Substitutions in a minibinder against a Sphingomonas DUF1963 protein

The target is a DUF1963 domain-containing protein from Sphingomonas.

Target sequence: MTTEKTQGDAAAILKRIGLELPPTAKSEFAEQNSGQDDSARLVAVMPMGDWKALLARLPMPESDQAPFEAEANFHLGADKGQWTPGKAKGLETVQLPWHGGAESLNLGIAPAGQDEVRLFIYWYQL

Starting binder sequence: SLRAPTPEEMKREVAELMRRLRASIEAAIAAGGELTPEQAEYFAKKERQIEQLERNYLRRRRRAAQ

All structures and binding effects described here are computed predictions, not measurements.

The first design changes the binder's glutamate 13 to isoleucine. Glu13, in the first helix, rests against the target's Gly101 and Ala102. The substitution probably impairs binding compared with the baseline, the best design so far, which here is the starting sequence. Ile13 lies against Gly100 and Gly101, and several contacts along the binder's second helix disappear. A branched hydrophobic side chain may be a poor match for this glycine-rich loop, which offers mostly polar backbone.

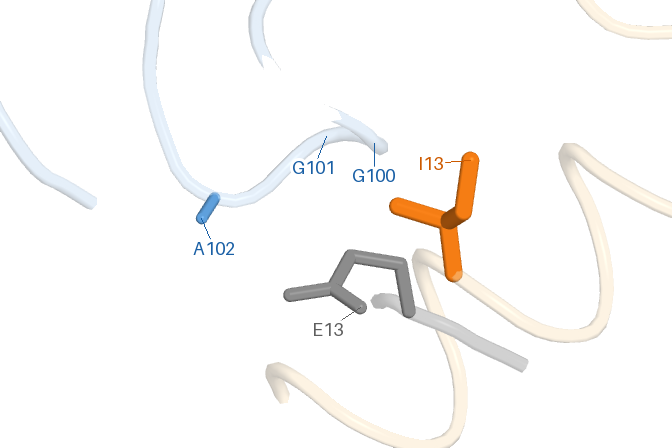
Glutamate 13 to isoleucine beside the target's Gly100, Gly101 and Ala102, with the old side chain gray, the new one orange and target residues blue. Only one of the repeated predictions is pictured each time, with dashes for its possible hydrogen bonds; the text goes by what most predictions agree on, which may be fewer bonds.

The next design changes glutamine 52 to glutamate, in the second helix, where Gln52 only grazes the target's His75 and Gln95. Predicted affinity improves over the baseline. Glu52 merely brushes Gln95, so direct contacts do not explain the gain. Glu52 is carried forward.

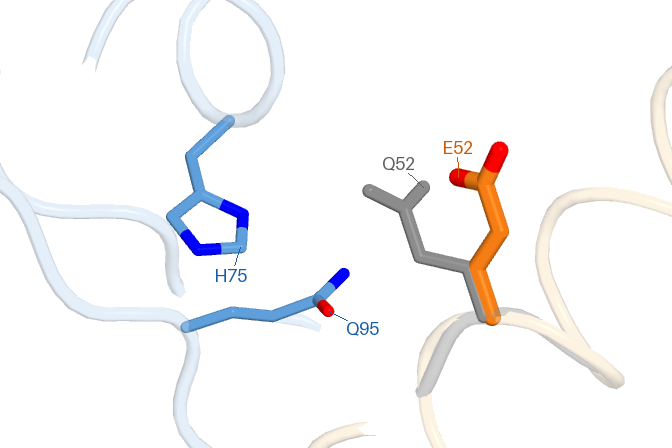
Glutamine 52 to glutamate, with the target's His75 and Gln95.

One residue along, a design changes leucine 53 to phenylalanine. Leu53 sits against Gln95 and Pro97 on a target strand. Relative to the baseline, the substitution makes a much poorer predicted binder. The ring keeps both partners and adds Gly101, Ser104 and Leu126, but the binder's Met10, Glu13 and Ile50 each lose a contact. The extra bulk may push the surrounding surfaces apart.

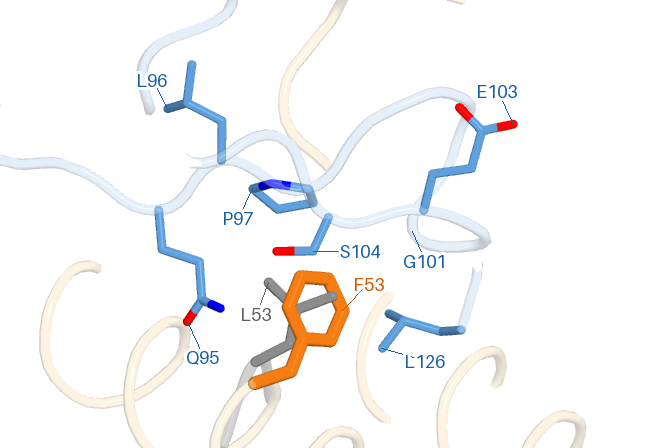
Leucine 53 to phenylalanine, with target residues including Gln95, Pro97, Gly101, Ser104 and Leu126.

A double substitution changes glutamate 13 to methionine and leucine 53 to tyrosine. The original residues touch the target's Gly101 and Ala102, and its Gln95 and Pro97, respectively. This variant is modelled to engage the target far less strongly than the baseline does. Met13 shifts to Gly100 and Gly101, while Tyr53 packs as phenylalanine did and adds hydrogen bonds to the backbone of Gly101 and Glu103. The two effects cannot be separated, although the result fits the idea that position 53 has little room for a ring.

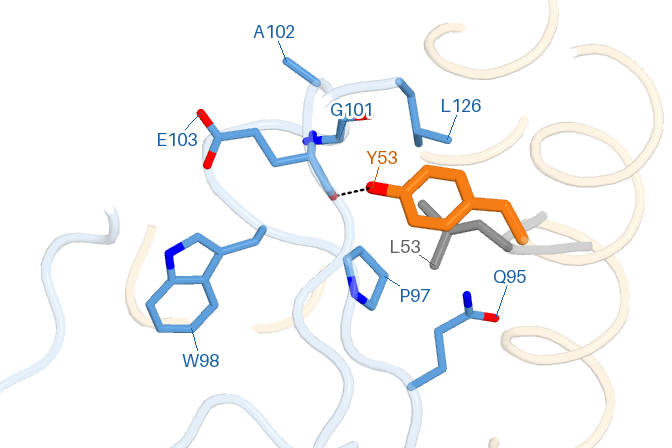
Leucine 53 to tyrosine, with target residues including Gln95, Pro97, Gly101 and Glu103.

Another pair changes leucine 17 to alanine, in the first helix, and lysine 46 to glutamate, in the second. Both original residues lean on the target's Leu126, and Lys46 also forms a salt bridge with Asp37 and a hydrogen bond to the backbone of Gln125. The variant is predicted to be far less able to bind, and no reliable bound arrangement emerges. Glutamate would bring a negative charge up to Asp37, and alanine would remove hydrophobic cover from Leu126. Either could be responsible.

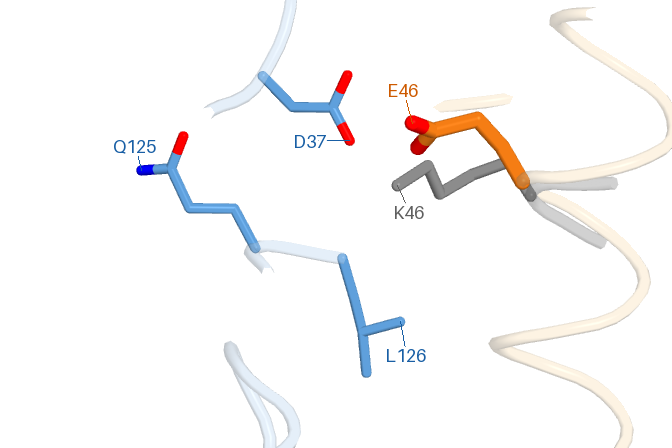
Lysine 46 to glutamate, laid onto the earlier design's pose, with the target's Asp37, Gln125 and Leu126.

The following design changes glutamine 49 to proline. Gln49 lies within the second helix, against the target's Tyr124. Computed affinity decreases sharply, and the binder's placement becomes uncertain. Proline lacks the backbone NH that a helix needs for its hydrogen bonds, so it probably distorts the helix that carries much of the interface.

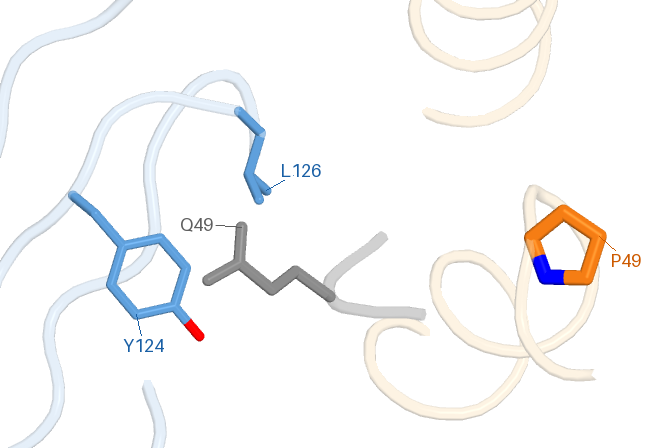
Glutamine 49 to proline, laid onto the earlier design's pose, with the target's Tyr124 and Leu126.

Earlier in that helix, a design changes tyrosine 42 to serine. Tyr42 covers the target's Gln36 and Asp37 and hydrogen-bonds to Asp37. The substitution probably impairs binding severely, leaving no trustworthy model of the complex. Serine keeps a hydroxyl, but it is likely too short to deliver it to Asp37, and it has no ring to lay against this loop.

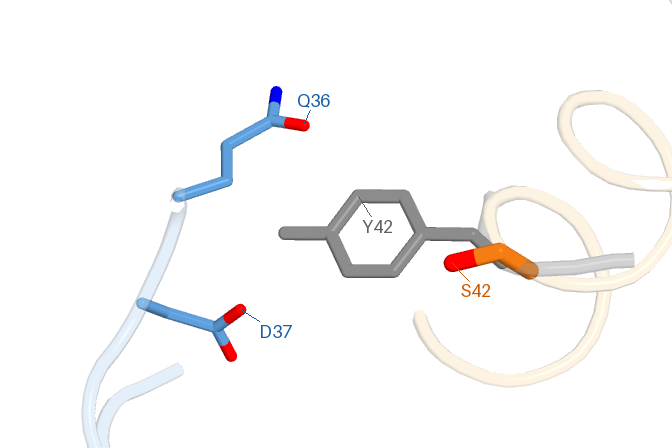
Tyrosine 42 to serine, laid onto the earlier design's pose, with the target's Gln36 and Asp37.

Back in the first helix, a design changes glutamate 13 to alanine, replacing the side chain that meets the target's Gly101 and Ala102. Predicted affinity is diminished versus the baseline. Ala13 scarcely reaches Gly100 and Gly101, and the binder's Met10 and Tyr42 lose their contacts with Gly101 and Gln36, respectively. A methyl group seems too small to support the loop.

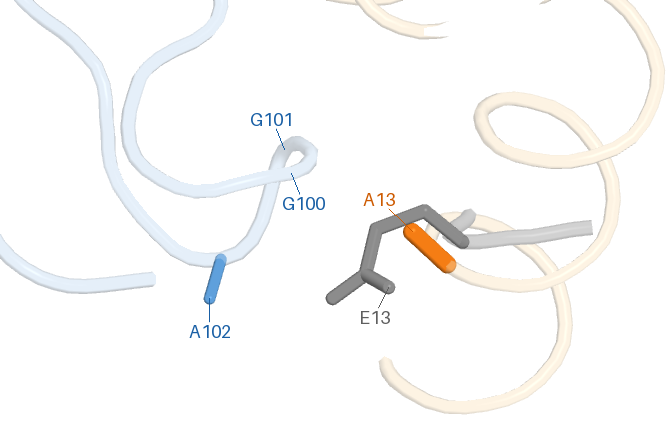
Glutamate 13 to alanine, with the target's Gly100, Gly101 and Ala102.

The next design changes leucine 53 to arginine, at the position facing the target's Gln95 and Pro97. Relative to the baseline, this is expected to be a far poorer binder, and it has no convincing docked position. Arginine would put a long, charged side chain into a largely nonpolar contact. Taken with the aromatic variants, this suggests that the site prefers a compact hydrophobic residue.

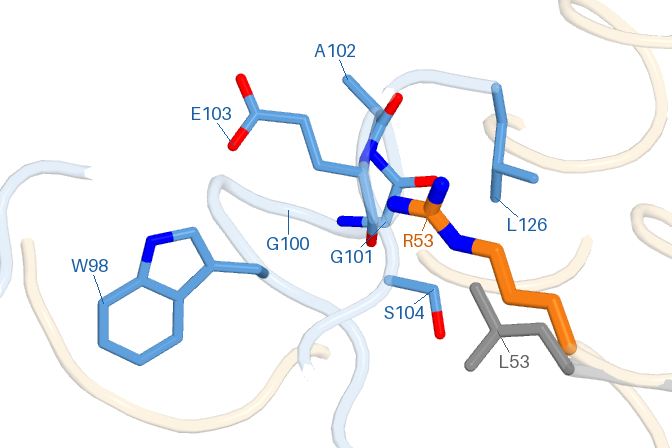
Leucine 53 to arginine, laid onto the earlier design's pose, with the target's Trp98, Gly100 to Ser104, and Leu126.

Toward the end of the second helix, a design changes arginine 60 to lysine. Arg60 rests on the target's Pro67 and hydrogen-bonds to its backbone. The variant is predicted to engage the target less strongly than the baseline does. Lys60 keeps the hydrogen bond and forms salt bridges with Asp64 and Glu69, but no longer packs against Pro67. That packing may matter more than charge pairs, which often contribute little when exposed to water.

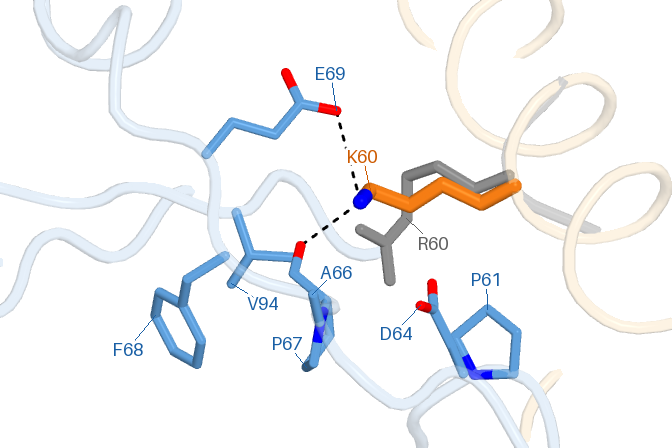
Arginine 60 to lysine, with target residues including Asp64, Pro67 and Glu69.

Another design changes glutamate 52 to tryptophan. Glu52 makes only glancing contact with the target's Gln95. The variant is predicted to be much less able to bind, and its position on the target is unresolved. The large indole may crowd this edge of the interface, and the substitution also gives up any benefit of the negative charge.

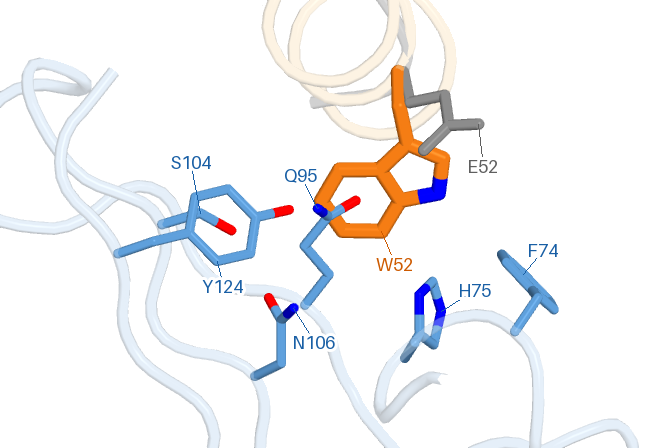
Glutamate 52 to tryptophan, laid onto the earlier design's pose, with target residues including Phe74, His75, Gln95 and Tyr124.

A single substitution then changes lysine 46 to isoleucine, replacing the partner of the target's Asp37, Gln125 and Leu126. Computed affinity drops steeply, with no dependable bound structure. Isoleucine could in principle pack against Leu126, but it can form neither the salt bridge nor the side-chain hydrogen bond. Since Leu17 is intact this time, the result points to lysine's amino group as an anchor.

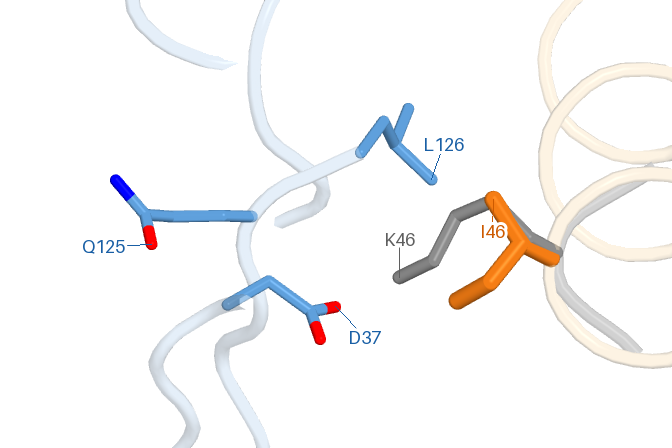
Lysine 46 to isoleucine, laid onto the earlier design's pose, with the target's Asp37, Gln125 and Leu126.

The next design changes glutamate 13 to aspartate, shortening the residue that lies against the target's Gly101 and Ala102. This probably impairs binding. Asp13 barely reaches Gly100. The binder gains contacts with Met60 and His75, but Met10 leaves Gly101 and Arg60 loses its hydrogen bond to Pro67. Because the charge is unchanged, glutamate's advantage may lie in its reach and its greater tendency to form a helix.

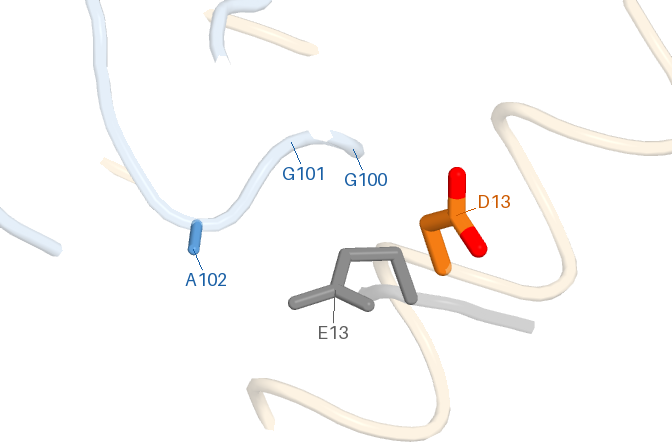
Glutamate 13 to aspartate, with the target's Gly100, Gly101 and Ala102.

In the binder's N-terminal loop, a design changes leucine 2 to glutamine. Leu2 touches the target's Trp98. Predicted affinity improves over the baseline. Gln2 keeps that contact, adds Pro59 and His99, and hydrogen-bonds to both the backbone and side chain of His99, while the binder's Ala4 settles against Met60. The amide's new bonds plausibly outweigh two losses elsewhere, the contact of Glu13 with Ala102 and the hydrogen bond of Arg60 to Pro67. Gln2 joins Glu52 in the baseline.

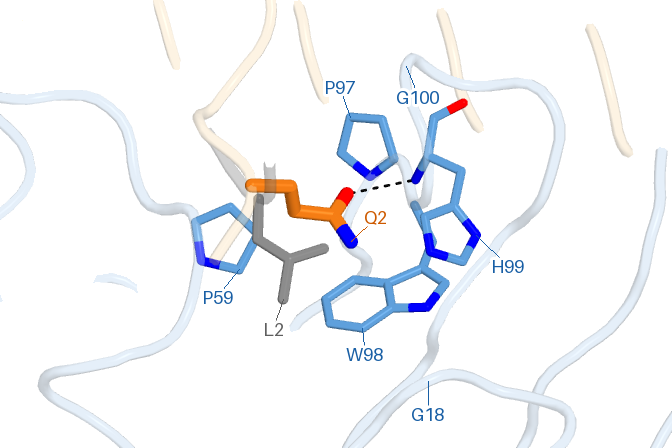
Leucine 2 to glutamine, with target residues including Pro59, Trp98 and His99.

At the opposite end of the binder, a design changes alanine 64 to glycine. Ala64 touches the target's Asp64. Relative to the baseline, the substitution makes a poorer predicted binder. Gly64 only skims Ser63, and although the binder's Arg63 gains polar contacts with Asp64 and Ala66, Arg60 loses touch with Val94. Glycine removes a packing methyl group and may loosen the end of the helix.

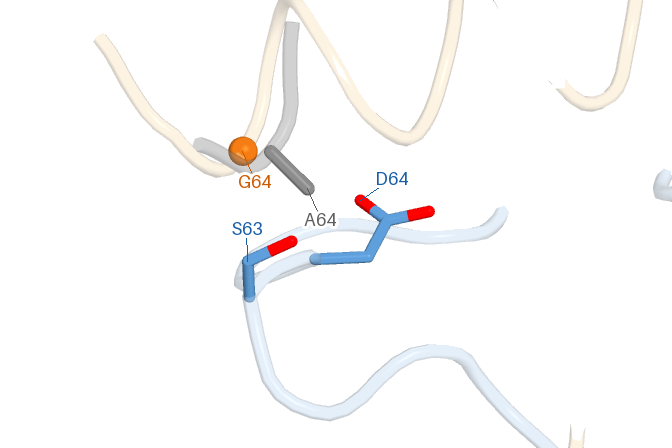
Alanine 64 to glycine, with the target's Ser63 and Asp64.

A further pair changes proline 5 to leucine and arginine 60 to leucine. Pro5, in the N-terminal loop, sits on the target's Pro97. In the current baseline, Arg60 lies against Asp64, Pro67 and Val94, with a salt bridge to Asp64. The variant is modelled to engage the target more strongly than the baseline does. Leu5 keeps Pro97 and adds Gly100, and Leu60 packs on Pro61 and Pro67. Some surrounding contacts are lost, while the binder's Leu53 gains Leu96 and its Ala64 moves to Pro61. Nonpolar packing against proline rings is a plausible reason, though neither leucine can be credited alone. Both are kept.

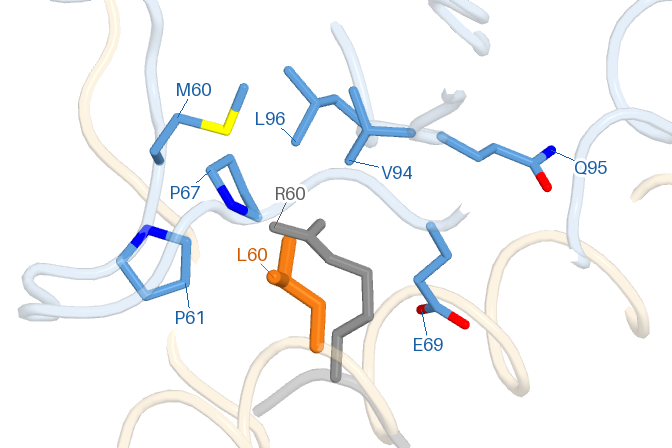
Arginine 60 to leucine, with target residues including Pro61, Pro67 and Val94.

This design is the best overall, carrying Gln2, Leu5, Glu52 and Leu60. It is predicted to bind far better than the starting sequence, and its interface is modelled with confidence.

Final binder sequence: SQRALTPEEMKREVAELMRRLRASIEAAIAAGGELTPEQAEYFAKKERQIEELERNYLRLRRRAAQ

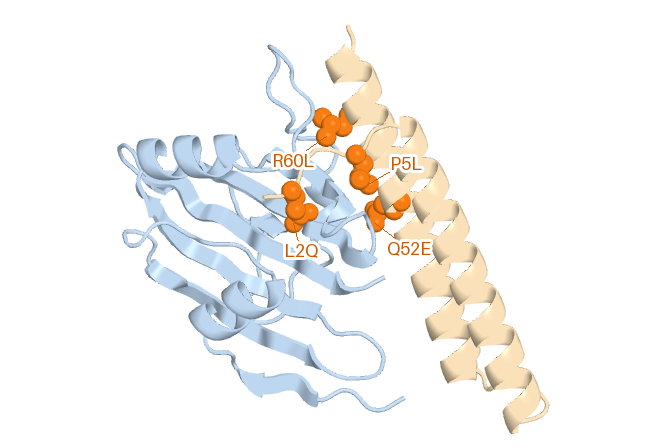
The final complex, with the target pale blue, the binder pale orange and the side chains that differ from the start as orange spheres.

For this target, the predictions favor a binder with an unbroken second helix that presents Tyr42 and Lys46 to the target's Asp37, Gln49 to Tyr124, and a compact hydrophobic Leu53 to Gln95 through Pro97. Among the residues tried, glutamate does best at binder positions 13 and 52, and glutamine at position 2 supplies hydrogen bonds to the target's His99. Leucines at 5 and 60, tested only together, suit the target's exposed prolines. The predictions argue against bulky or charged residues at 53, tryptophan at 52, proline at 49, glycine at 64, lysine at 60, and loss of the ring at 42 or the positive charge at 46.